Engineer: The target is a Pseudomonadota protein containing an IS200-like transposase domain. The site is a patch made mostly of loops, with a few helical residues.

Target sequence: MPRSPRILLAHQPHHIVQRGHRQEAVFRIPSDYRAYLSDLYQQTSALGVAVHAWCLMPNHVHLLLTPGDDPRTISRVLQYLARRATVRWNARRRTTGSLWEARFKSRVVDEERYLLECCRYIELNPVRAGLARTPDGYPWSSCRERMGMAASRLLTFHPLYLAMGNSDEARREAYRLFLTECARPRLVDTH

Starting minibinder, 64 residues: MTEAARKRRRELIARNEQLRQVVEALDERGRRQGGLSPDQEEFKRERQEEIARNEREIEELLGQ

What are your answers based on?

Analyst: Structures and outcomes alike are computed predictions, with no experimental confirmation. Each mutant is made from, and compared with, the best design so far, called the parent.

Engineer: Would you keep or drop V22A, in the binder's first helix?

Analyst: Drop it; predicted binding suffers badly. V22 rests against the target's L131, and with alanine the binder has no reliable placement. Losing two methyl groups probably removes hydrophobic contact that this parent depends on.

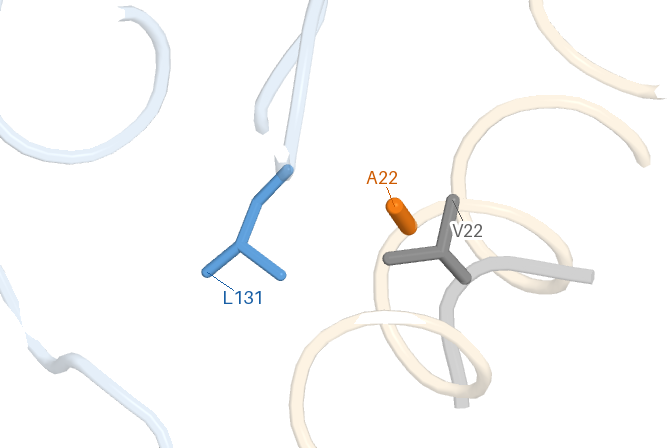
V22A beside target L131, with the old side chain gray, the new one orange and the target blue. Each close-up shows one of several predicted models, with close polar atoms joined by dashes; the discussion ignores those that don't recur across predictions.

Engineer: Is the Q21D mutant, one position earlier, worse at binding than the parent?

Analyst: Yes, it is predicted to be worse. Q21 hydrogen bonds to the target's F27 backbone and Y33, and lies against its R28. The mutant's binding mode is uncertain, but aspartate is shorter and lacks the amide's hydrogen bond donor, so it probably cannot make the same links.

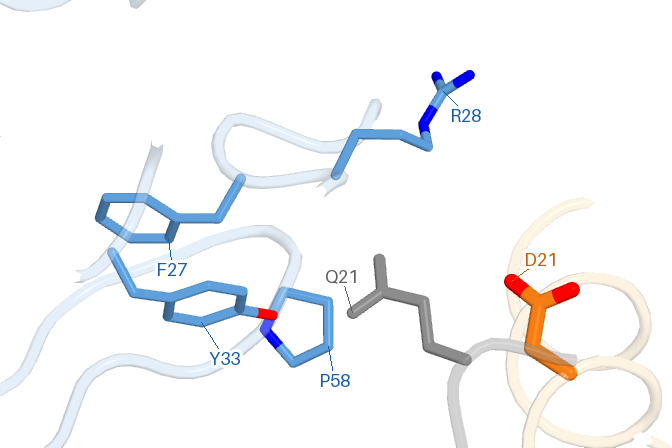
Q21D with target F27, R28, Y33 and P58.

Engineer: Judge A14N, also in the first helix: does binding drop?

Analyst: No, predicted binding climbs, and this mutant becomes the parent. Alanine has no consistent contact, whereas asparagine reaches the target's E24. A somewhat longer, polar side chain seems to suit this polar loop.

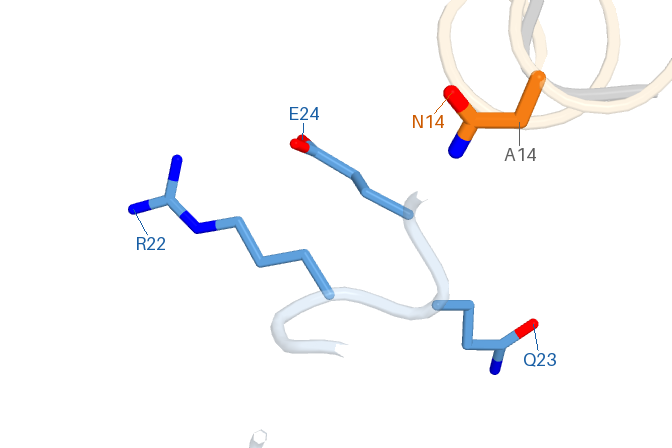
A14N with target R22, Q23 and E24.

Engineer: What would you expect D39W, in the second helix, to do to binding?

Analyst: I expect it to weaken greatly. D39 lies against the target's R133 and forms a salt bridge with it, while the mutant has no dependable fit. Tryptophan removes the negative charge and adds a bulky ring, and either could be responsible.

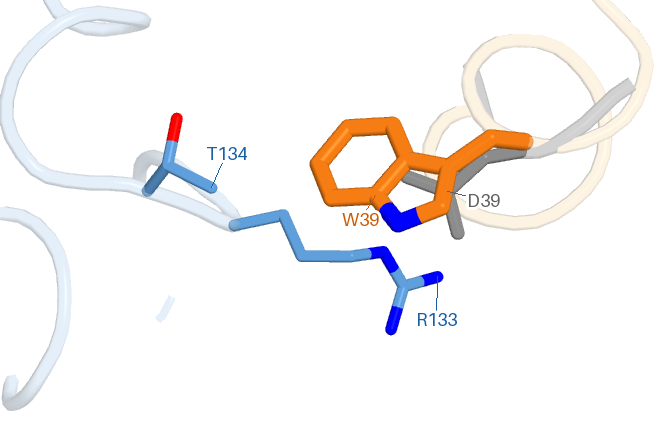
D39W laid onto the parent's pose, with target R133 and T134.

Engineer: Would you keep or drop K7E, early in the first helix?

Analyst: Either way; predicted binding hardly shifts, so the parent stays. Neither lysine nor glutamate makes lasting contact with the target, which probably explains why reversing the charge matters so little.

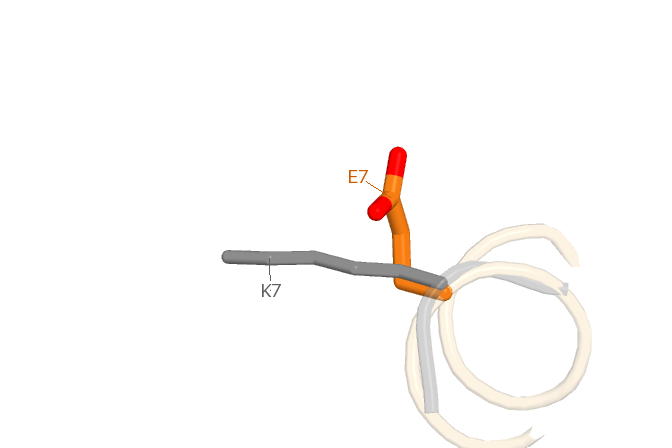
K7E, with no target residue near enough to draw.

Engineer: Is the N14Q mutant a worse binder than the parent?

Analyst: Yes, far worse in the prediction. N14 touches the target's E24, but with glutamine the complex cannot be placed with confidence. Both carry an amide, so the extra methylene is the likely problem, perhaps pushing that group beyond where it fits.

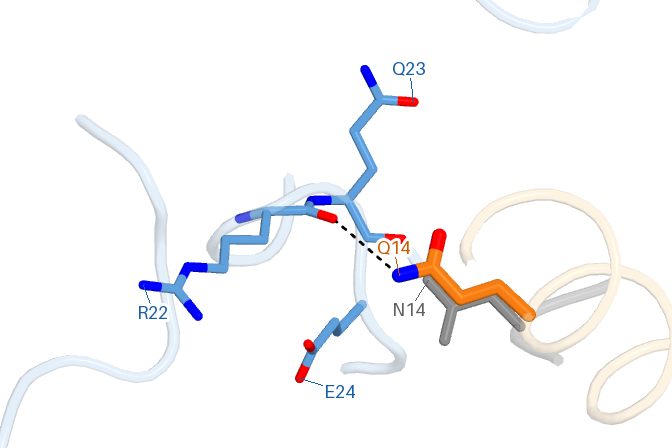
N14Q with target R22, Q23 and E24.

Engineer: Judge A25M, later in the first helix: does binding drop?

Analyst: No, computed binding rises, and M25 is carried forward. Alanine has no regular partner, while methionine settles against the target's P139. Its long, flexible, nonpolar side chain plausibly spans a gap to the proline ring. Elsewhere, binder R10 gains contact with target R22.

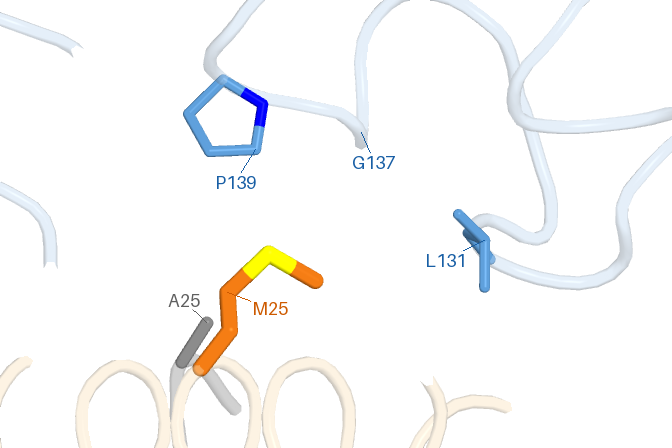
A25M with target L131, G137 and P139.

Engineer: What, if anything, should E46Q in the second helix do to binding strength?

Analyst: Probably nothing; the prediction is about level, and the parent keeps E46. Glutamate forms a salt bridge with the target's R133, and glutamine loses that contact. The bridge appears dispensable, perhaps because binder D39 already pairs with the same arginine.

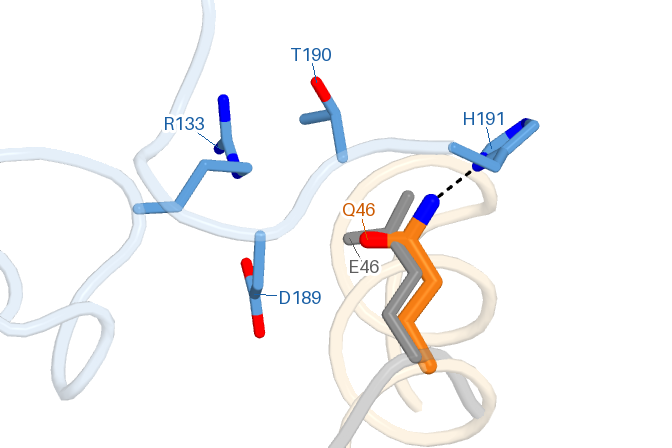
E46Q with target R133, D189, T190 and H191.

Engineer: Keep or drop F43A, in the same helix?

Analyst: Drop it; modelled binding suffers severely. The phenylalanine covers the target's L131, A132 and R133, and without it no convincing arrangement emerges. A methyl group presumably cannot replace the broad surface that the ring lays across this loop.

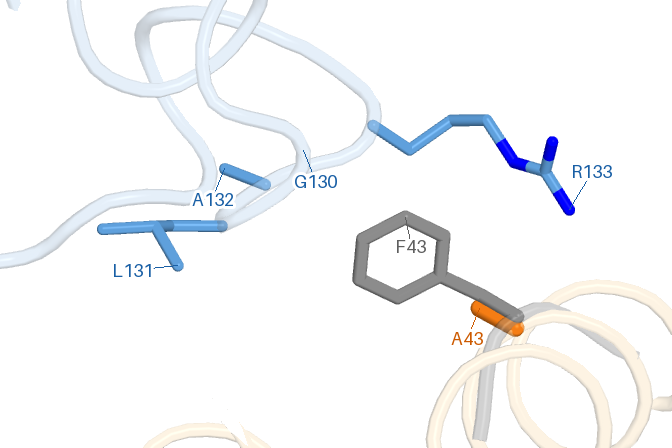
F43A laid onto the parent's pose, with target G130, L131, A132 and R133.

Engineer: Back in the first helix, is Q21K worse than the parent?

Analyst: Yes, its predicted binding is much worse. Q21 sits against the target's R28 and P58 while hydrogen bonding to its F27 backbone and Y33. The mutant finds no settled position. Lysine's side chain cannot accept a hydrogen bond and would bring positive charge near that arginine, both likely penalties.

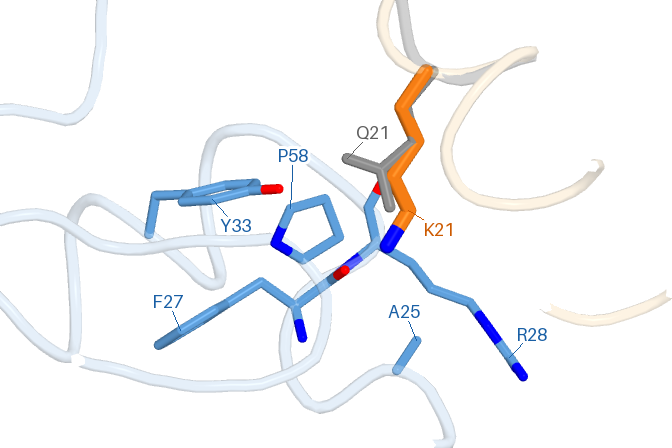
Q21K laid onto the parent's pose, with target A25, F27, R28, Y33 and P58.

Engineer: Judge the D39Q substitution: does binding drop?

Analyst: Yes, it is predicted to drop. Glutamine still touches the target's R133 but cannot replace aspartate's salt bridge. Binder E46 also loses its bridge to that arginine, and binder R10 its contact with target R22. Together with D39W, this suggests that the charge at 39 matters.

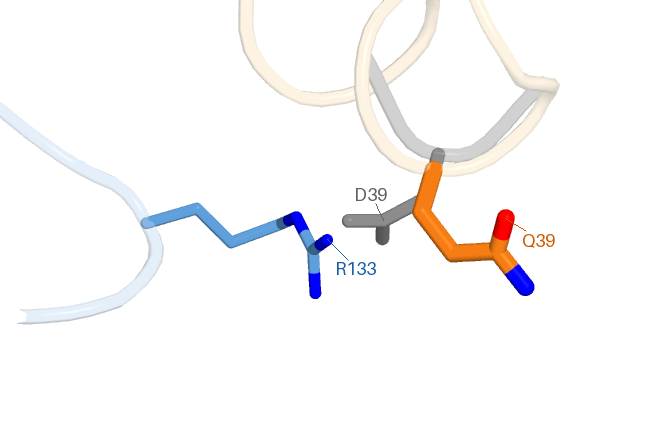
D39Q with target R133.

Engineer: What would you expect from Q40D, next door?

Analyst: Stronger predicted binding, which makes this the new parent. Glutamine has no persistent contact, whereas aspartate forms a salt bridge with the target's R133. Binder E46 gives up its own bridge, so adjacent acids at 39 and 40 may be better placed to hold the arginine.

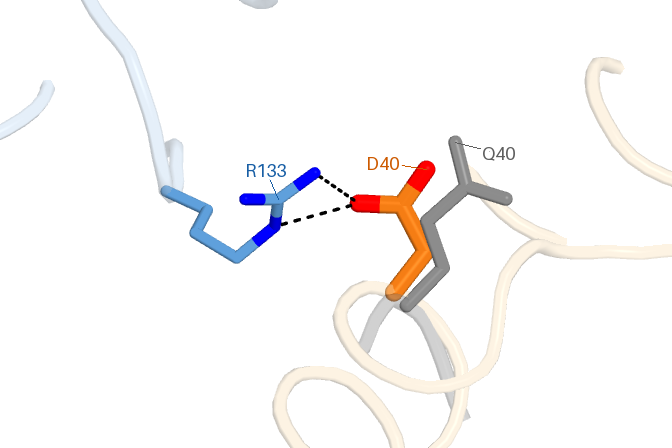
Q40D with target R133.

Engineer: On this parent, would you keep or drop V22A?

Analyst: Keep it; predicted binding improves this time. Alanine touches the target's L131, as valine does. Meanwhile binder N14 gains a hydrogen bond to the backbone of target R22, binder Q18 reaches target L131, and binder M25 meets target Y138. With N14, M25 and D40 now supporting the interface, a smaller side chain may let the helix sit closer, though which of them permits this is unresolved.

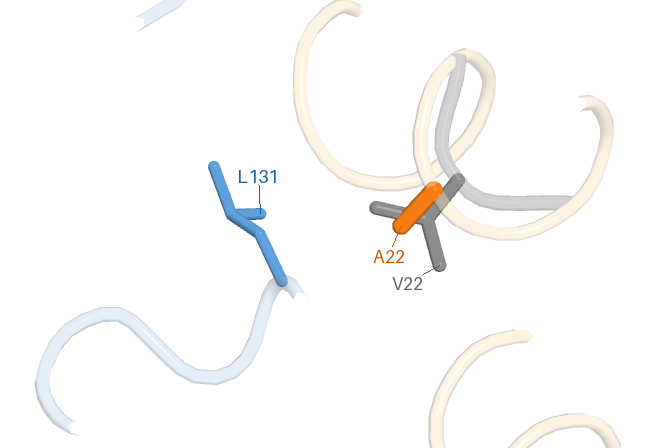
V22A with target L131.

Engineer: Is Q21E worse than the parent, which now carries A22?

Analyst: Yes, computed binding is far worse. Glutamine's hydrogen bonds disappear, and glutamate only grazes the target's R28, Y33 and P58. Binder N14 also loses its bond to target R22. Glutamate has nearly the same shape but no donor for the target's F27 backbone, which points to a need for the amide.

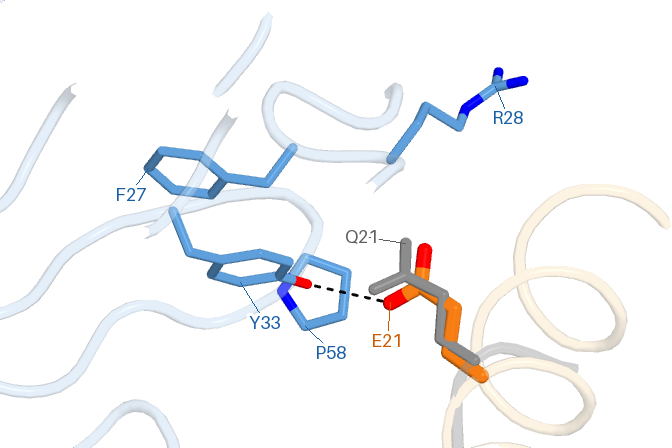
Q21E with target F27, R28, Y33 and P58.

Engineer: Judge A22P: does binding drop?

Analyst: Yes, it drops sharply in the prediction. Proline keeps alanine's contact with the target's L131, but binder Q18, M25 and F43 lose their contacts with target L131, Y138 and G130, respectively. Proline lacks a backbone NH and may distort the helix.

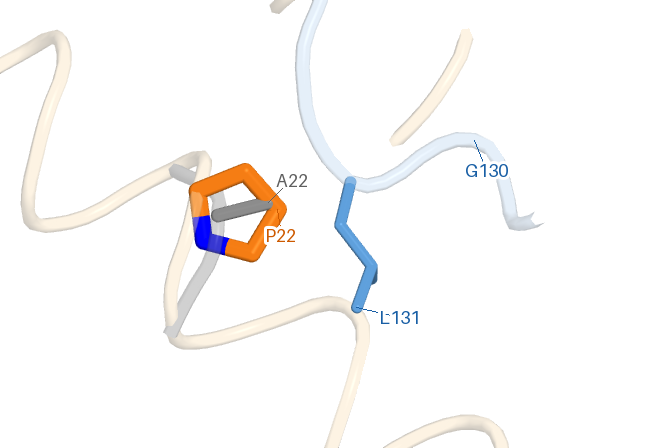
A22P with target G130 and L131.

Engineer: And what should A22Y do to binding?

Analyst: It is expected to weaken it greatly. Tyrosine extends beyond the target's L131 to its A132 and Y138, yet binder Q21, M25 and F43 part from target P58, Y138 and G130, respectively. The ring probably wedges the surfaces apart, gaining contacts at other residues' expense.

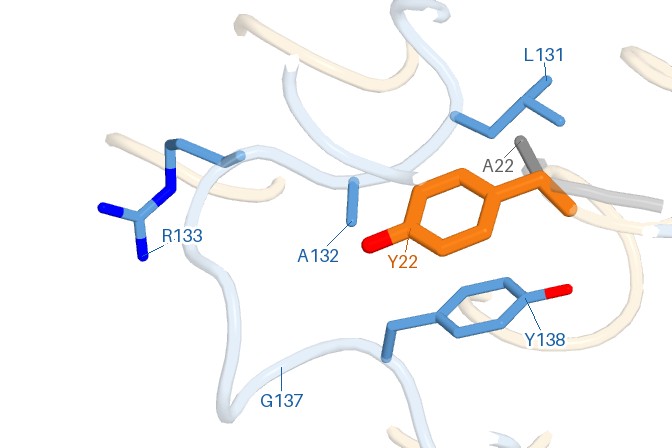
A22Y with target L131, A132, R133, G137 and Y138.

Engineer: Would you keep or drop R15W, in the first helix?

Analyst: Drop it; predicted binding suffers heavily. Arginine hydrogen bonds to the backbone of the target's A129. Tryptophan instead leans on target L131, and binder F43 loses touch with target G130. The new nonpolar contact apparently cannot make up for those losses.

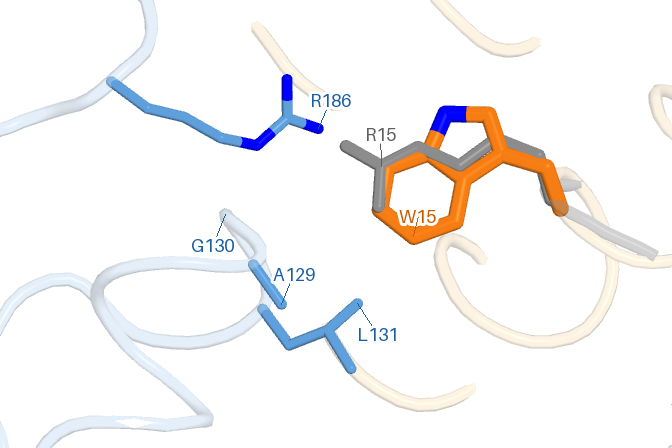
R15W with target A129, G130, L131 and R186.

Engineer: Which design comes out best overall?

Analyst: The one carrying A14N, V22A, A25M and Q40D. It is predicted to bind far better than the start, with a confidently modelled interface.

Its sequence: MTEAARKRRRELINRNEQLRQAVEMLDERGRRQGGLSPDDEEFKRERQEEIARNEREIEELLGQ

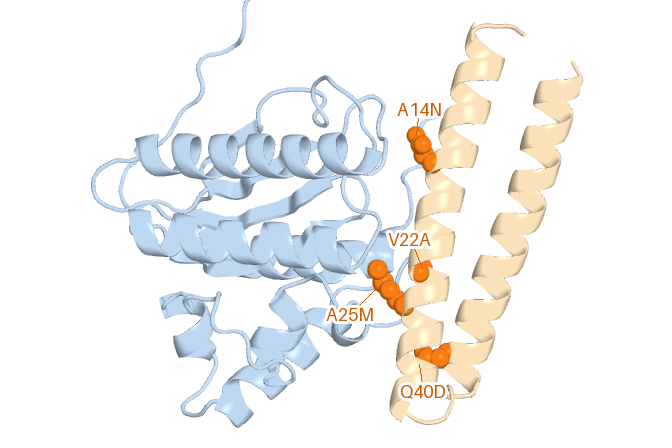
The final complex, with the target pale blue, the binder pale orange and the side chains that differ from the start as orange spheres.

Engineer: So what does this target want from a binder?

Analyst: On the binder's first helix, the predictions favor glutamine at 21 for the target's F27 backbone and Y33, arginine at 15 for its A129 backbone, and asparagine at 14 for its R22 backbone and E24. Methionine at 25 supplies nonpolar contact with target Y138 and P139. Position 22, facing target L131, does best compact: valine in the starting design, alanine once the surrounding interface is stronger in the model.

On the second helix, they favor phenylalanine at 43 across the target's G130 to R133 loop, and aspartates at 39 and 40 for that arginine. Positions 7 and 46 tolerate the substitutions tried.

They disfavor a charge at 21, glutamine at 14, proline or tyrosine at 22, tryptophan at 15, and removing the acid at 39 or the ring at 43.